# Antibody Fv design against a Nitrospira NusG-like N-terminal domain-containing protein

Target sequence: MSGKTKLKRLGVGWYLIQCKGRQERMADLNLHRLGVHSLCPQITRQKIARGKSLTVREPLFPGYLFVYVDMTQEFRKVAYAKGVLRVVMFGAQPAYVGEDIIHTIRSRIQNGYIVLSPPPQLPLTPGQIVHVKNGPFAGFEAIFKQEFSGTQRVALLMKAVAYQGRIIIDRNSVGF

Starting Fv, with its heavy (HC) and light (LC) chains each numbered sequentially: VH: EVQLQQSGAELVKPGASVKLSCTASGFLDYPSYIHWVKQRPEKGLEWIGRIYPDYGITKYDPKFQDKATITADTSSNTAYLQLSSLTSEDTAVYYCAGEEPPRLKYWGQGTTLTVSS VL: DIQMTQSPASLSASVGETVTITCRASGNIDSLLAWYQQKQGKSPQLLVYNAKKLADGVPSRFSGSGSGTQYSLKINSLQPEDFGSYYCQHFFNNQYTFGGGTKLEIK

All structures and binding effects here were predicted from modelled interfaces, not measured.

## 1. LC D30G, F92L and N93G

Relative to the reference (the best design so far, here the starting Fv), these substitutions neither raised nor lowered predicted affinity appreciably. LC G30 removed a negative charge beside target D70, but LC L92 gave up the phenylalanine's packing against target Q73. LC position 93 only grazed the target with either residue. Relief of repulsion may have offset lost packing. The reference was kept.

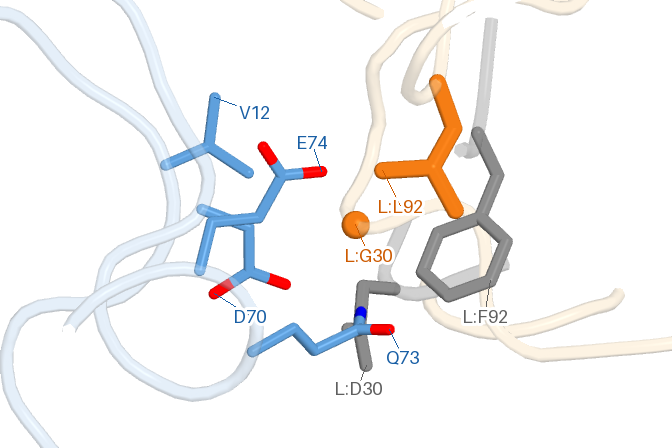
LC D30G and F92L near target V12, D70, Q73 and E74, with old side chains gray, new ones orange and target residues blue. These views use one predicted model apiece and draw its polar contacts as dashes; the text follows the consensus of the predictions, so the two can differ.

## 2. HC Y30E and LC L32Q

This pair was expected to weaken binding. In CDR-H1, HC E30 formed a salt bridge with target R106, which the tyrosine had only brushed. LC Q32 packed against target V12 as the leucine had. The contacts did not explain the decline, though stripping water from the new polar groups may have been costly. Both were dropped.

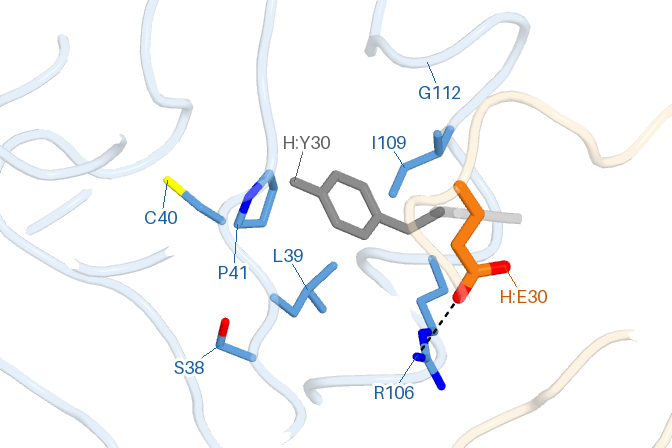
HC Y30E with target L39, R106 and I109.

## 3. HC S32E and Y55W

Given these substitutions, the variant was expected to fall short of the reference in binding. HC E32 gained a salt bridge to target R106. In CDR-H2, HC W55 kept the hydrogen bond to target D28, but packed on target R25 and L29 where the tyrosine had covered D28, L29 and H32. The larger ring may have fitted this helix less well. Neither was kept.

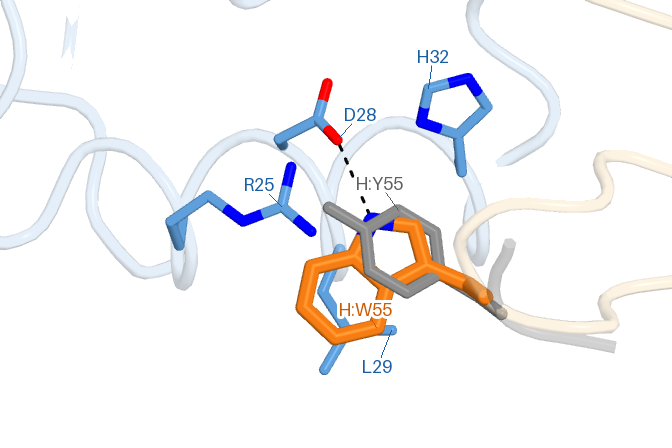
HC Y55W with target R25, D28, L29 and H32.

## 4. HC D29G and P102Y

Under this variant, interaction with the target was predicted to be favoured. In CDR-H3, HC P102 had packed only on target Y68, whereas the tyrosine also reached target V12 and H37. Nearby HC E99 gained a hydrogen bond and packing with target H37. HC G29 gave up only faint contacts. Broader aromatic coverage was a plausible cause, although the substitutions were not separated. This became the reference.

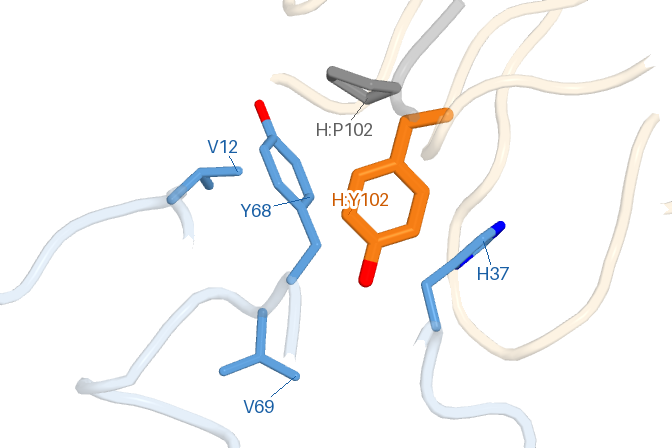
HC P102Y with target V12, H37, Y68 and V69.

## 5. HC Y55W and P101S, LC L32Q

These substitutions sharply reduced predicted affinity. HC W55 again lost packing on target D28 and H32. HC S101 hydrogen-bonded to target W14 but lost the proline's contact with target H37, and HC Y102 left target V12. LC Q32, like the leucine, only skimmed target V12. Removing the proline may also have loosened CDR-H3. The reference stood.

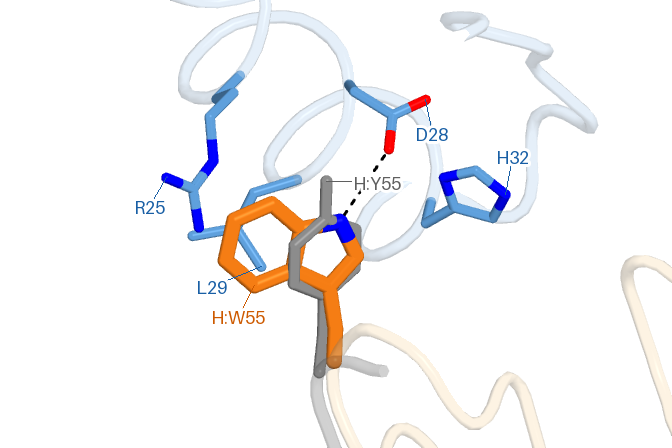
HC Y55W beside target R25, D28, L29 and H32.

## 6. HC Y30H, Y33R and Y106I, LC L32G

With these applied, binding was presumably reduced. HC H30 traded packing on target L39 and I109 for N111. HC R33 bonded to the backbone of target V36 but lost the tyrosine's hydrogen bond and packing with target H32. HC I106 and LC G32 made no stable contact. The pose shifted, and HC Y52 and E99 lost their hydrogen bonds to target H32 and H37, respectively, suggesting that a shared anchor had been disturbed. None was retained.

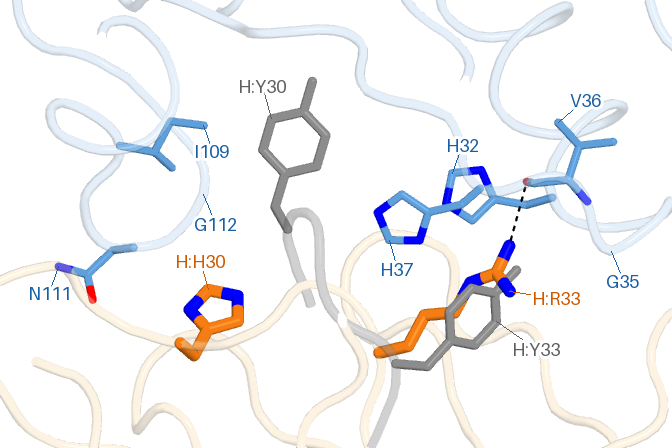
HC Y33R and Y30H with target H32, V36, H37, I109 and N111.

## 7. HC S32F, LC D30G, S31K and L32Y

Relative to the reference, this set raised predicted affinity. In CDR-L1, where the leucine had only grazed target V12, LC Y32 packed on target D70 and E74 and hydrogen-bonded to the D70 backbone and to E74. LC G30 shed the charge beside target D70 and made a backbone hydrogen bond to target Q73. LC K31 made only light contact, and HC F32 none that lasted.

The pose shifted, and HC Y102 gained a hydrogen bond to the target Y68 backbone. Replacing an acid and adding a tyrosine plausibly suited this acidic patch, though no substitution was isolated. All four entered the new reference.

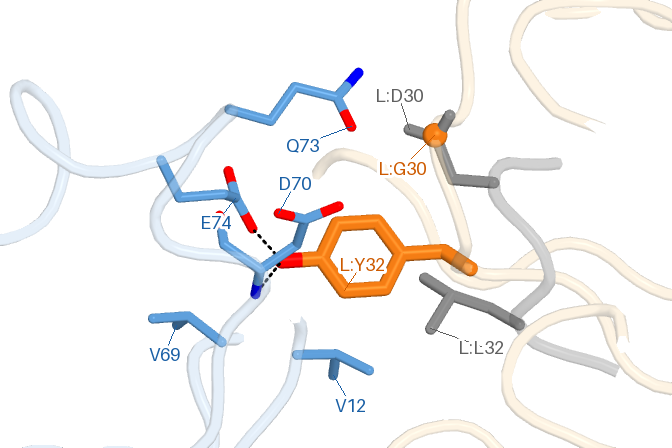
LC L32Y and D30G with target V12, D70, Q73 and E74.

## 8. HC E99Y, LC I29T, K31S and N93D

This combination was expected to weaken binding. HC Y99 lost the glutamate's hydrogen bond and packing with target H37, and LC D93 lost the asparagine's hydrogen bond to target K77. LC T29 and S31 gave up only marginal contacts. HC P101 and Y102 also loosened their hold on target Y68, so a poorer CDR-H3 fit may have contributed. The set was discarded.

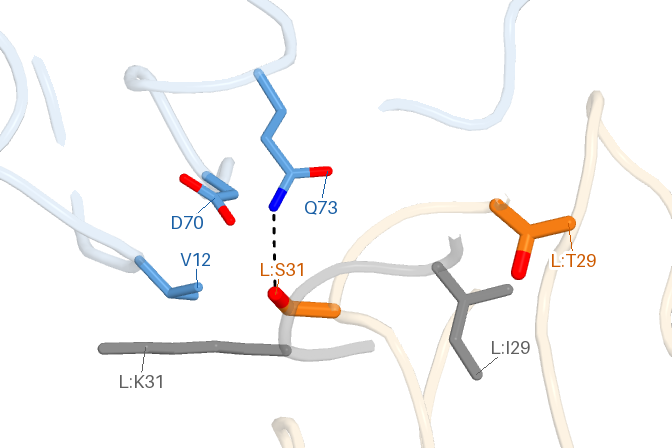
LC K31S and I29T near target V12, D70 and Q73.

## 9. HC Y52R, LC N28R, N50D and Y96N

Given these substitutions, the variant was expected to roughly equal the reference in binding. HC R52 preserved the hydrogen bond and packing with target H32 and added a salt bridge to target D28. LC D50 kept the asparagine's contacts with target V12 and Y68. LC R28 lost a backbone hydrogen bond to target Q73, LC N96 lost a faint contact, and CDR-H1 loosened. Gains and losses apparently balanced, and the reference stayed.

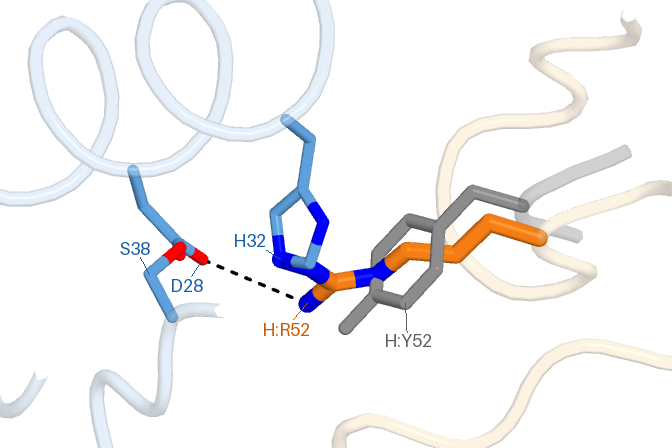
HC Y52R with target D28, H32 and S38.

## 10. HC Y102F, LC Y32F and Y96D

Under this variant, the predicted interaction was essentially unaffected. Both phenylalanines lost the tyrosines' hydrogen bonds but still packed, HC F102 on target H37 and Y68, and LC F32 on target V12, V69 and D70. LC D96 had no lasting contact. The rings may have mattered more than the hydroxyls, although new salt bridges (HC E100 to target R106, LC K31 to target D70) could have compensated. Nothing was carried forward.

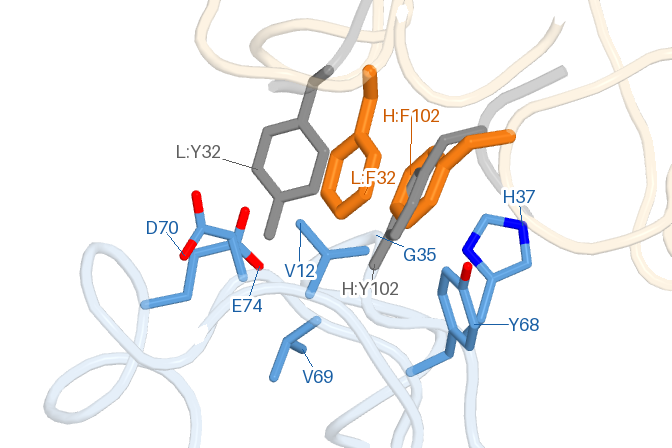
LC Y32F and HC Y102F with target V12, H37, Y68, D70 and E74.

## 11. HC L28T and D54K

These substitutions were about neutral for predicted affinity. HC T28, like the leucine, only brushed the surface around target R106 and I109. HC K54 formed a salt bridge with target D28, where the aspartate had made no stable contact. An exposed salt bridge competes with water and may have added little, while LC N93 lost its bond to target K77. The reference was unchanged.

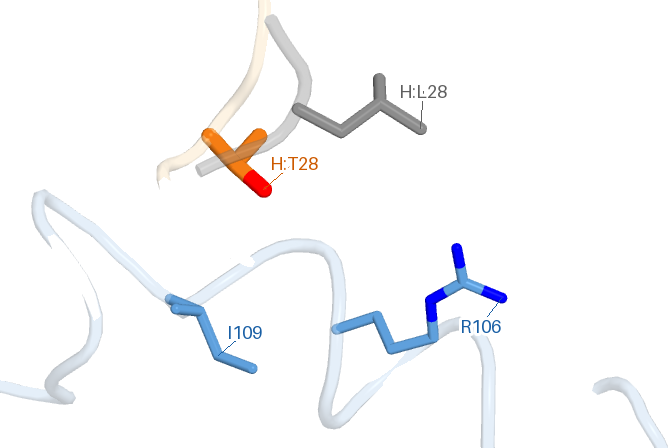
HC L28T near target R106 and I109.

## 12. HC Y30P and D54K

With this pair applied, binding was presumably maintained. HC P30 kept the tyrosine's packing on target I109, added target L39, and met target R106 through a backbone hydrogen bond instead of packing. HC K54 again paired with target D28. CDR-H1 lost bonds to target G112 and the H32 backbone, so it seemed to exchange contacts without net benefit. The pair was not adopted.

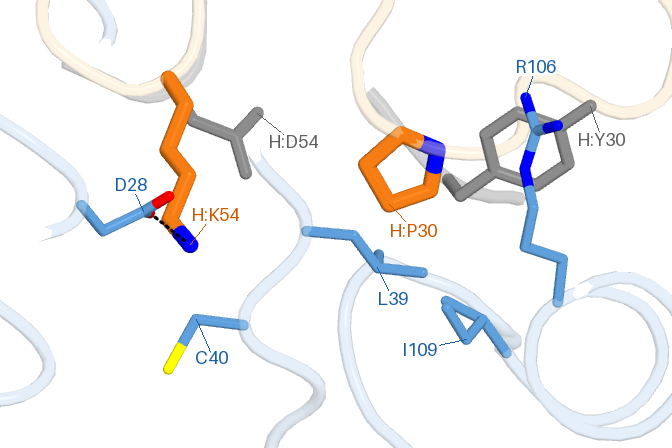
HC Y30P and D54K with target D28, L39, R106 and I109.

## 13. HC Y52F and Y55D, LC N50Y and N94I

Relative to the reference, this set greatly lowered predicted affinity. HC D55 kept only packing on target L29, losing the tyrosine's contacts with target R25, D28 and H32. HC F52 could not hydrogen-bond to target H32. LC Y50 bonded to target D70 instead of Y68, and LC I94 lost a bond to the target R33 backbone. The pose shifted. A short acid probably suited the surface near target D28 poorly, though four changes were involved. The reference stood.

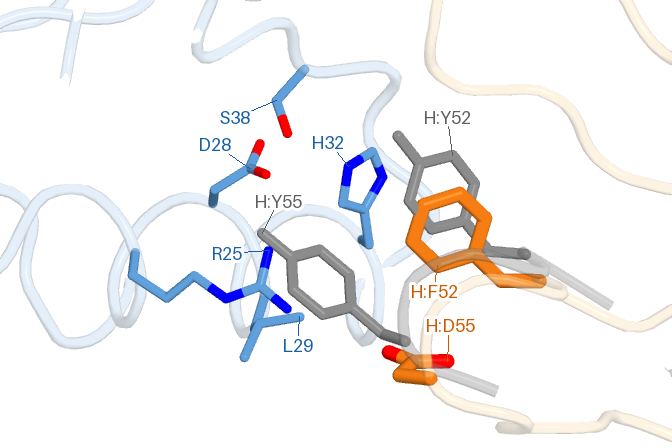
HC Y55D and Y52F with target R25, D28, L29 and H32.

## 14. HC L28T and D54K, LC Q95I

This combination was expected to improve binding. Unlike the leucine, HC T28 packed on target I109 and made backbone-to-backbone hydrogen bonds with target N111 and G112. HC Y30 settled against target L39 and C40. HC K54 paired with target D28, despite lying near positive target R25.

Only LC Q95I distinguished this from variant 11, yet neither residue at that position steadily touched the target. Its effect may have been indirect, or the difference may reflect variation between predictions. All three entered the new reference.

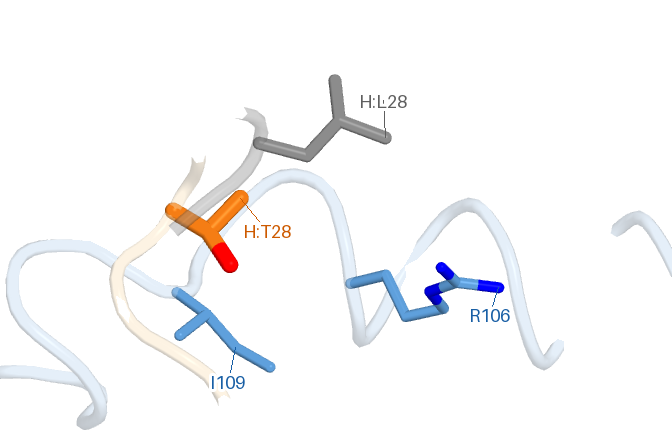
HC L28T beside target R106 and I109.

## 15. HC Y55N and R103P, LC F91M and Y96D

Given these substitutions, the variant was expected to fall far short of the reference in binding. No reliable binding mode emerged, so new contacts could not be read. HC Y55 had gripped target D28, L29 and H32, while the other replaced residues had only skimmed the target. Losing that ring, or reshaping the CDR3 loops, could have been responsible. The variant was dropped.

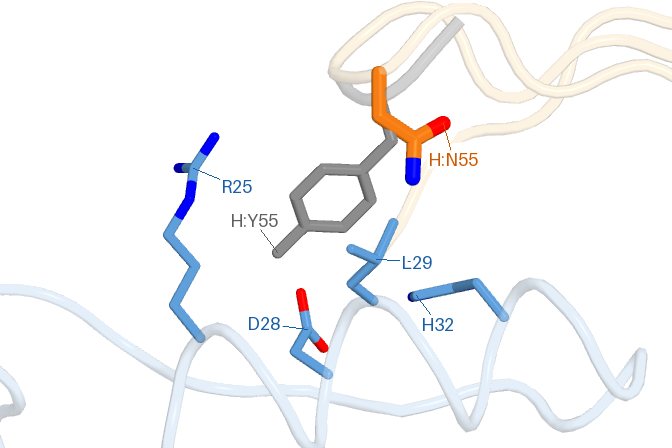
HC Y55N laid onto the reference pose, with target R25, D28, L29 and H32.

## 16. HC Y55Q and P101T, LC Y32W and N94M

Under this variant, the interaction was predicted to be strongly disfavoured. Again the complex could not be placed with confidence. Besides HC Y55, it replaced HC P101, which had packed on target W14, H37 and Y68, and LC Y32, which had covered target V12, V69, D70 and E74. LC N94 had been peripheral. Altering several anchors together probably exceeded what the interface could absorb. None was kept.

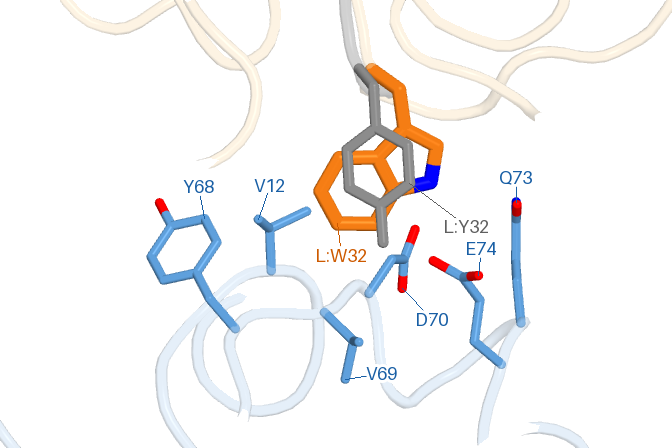
LC Y32W laid onto the reference pose, with target V12, V69, D70 and E74.

## 17. HC Y33L and Y55G, LC G30A and Y32K

These substitutions reduced predicted affinity. HC L33 still packed on target H32 but lost the hydrogen bonds to it, and HC G55 only grazed target L29. LC K32 replaced broad ring packing with a salt bridge to target E74, while LC A30 changed little. In the shifted pose, HC Y52 reached target D28 and L29, apparently too little to replace three tyrosines. The reference was retained.

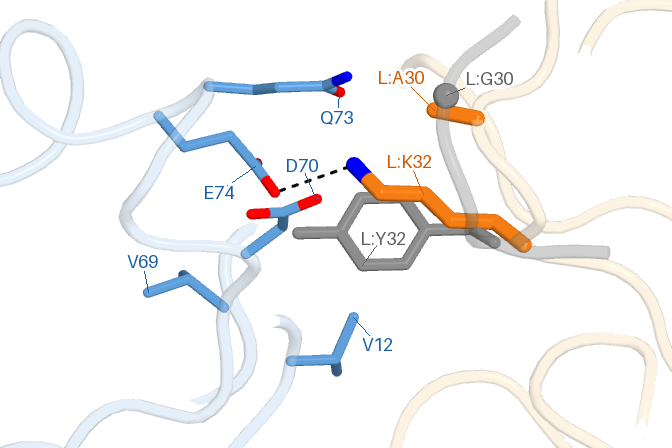
LC Y32K and G30A with target V12, D70, Q73 and E74.

## Final design

Variant 14 was the overall best, with a confidently modelled interface and far better predicted binding than the start. It carried HC L28T, D29G, S32F, D54K and P102Y, and LC D30G, S31K, L32Y and Q95I.

Final sequence: VH: EVQLQQSGAELVKPGASVKLSCTASGFTGYPFYIHWVKQRPEKGLEWIGRIYPKYGITKYDPKFQDKATITADTSSNTAYLQLSSLTSEDTAVYYCAGEEPYRLKYWGQGTTLTVSS VL: DIQMTQSPASLSASVGETVTITCRASGNIGKYLAWYQQKQGKSPQLLVYNAKKLADGVPSRFSGSGSGTQYSLKINSLQPEDFGSYYCQHFFNNIYTFGGGTKLEIK

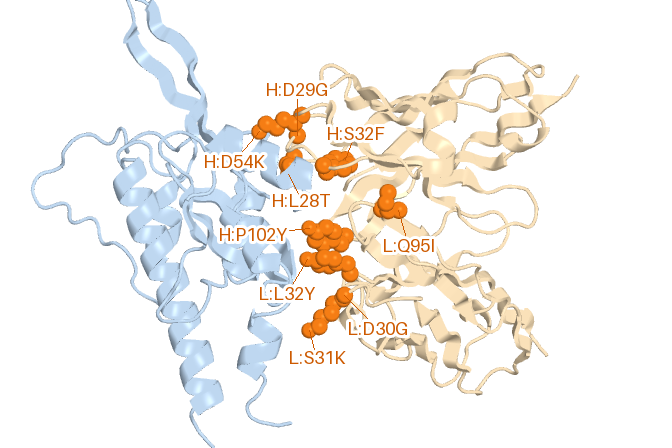
The final complex, with the target pale blue, the binder pale orange and side chains that differ from the start as orange spheres.

## What the target wants from a binder

The predictions favoured tyrosines at HC 33 and 55 against the target helix bearing D28, L29 and H32. Every variant replacing either fared worse, though always alongside other changes. HC 52 appeared to suit a residue that both packed on and hydrogen-bonded to target H32, with tyrosine or arginine serving.

Around target H37 and Y68, they favoured HC E99, HC P101 and an aromatic ring at HC 102. Beside target D70 and E74, they favoured a similar ring at LC 32 and no acid at LC 30. Phenylalanine was tolerated in place of both of these tyrosines. Near target L39 and I109, tyrosine or proline at HC 30 fared better than glutamate or histidine.

The predictions argued against trading these packed rings for small or polar side chains, or enlarging them to tryptophan. New salt bridges appeared in improved, unchanged and poorer variants alike, and were no dependable substitute for packing.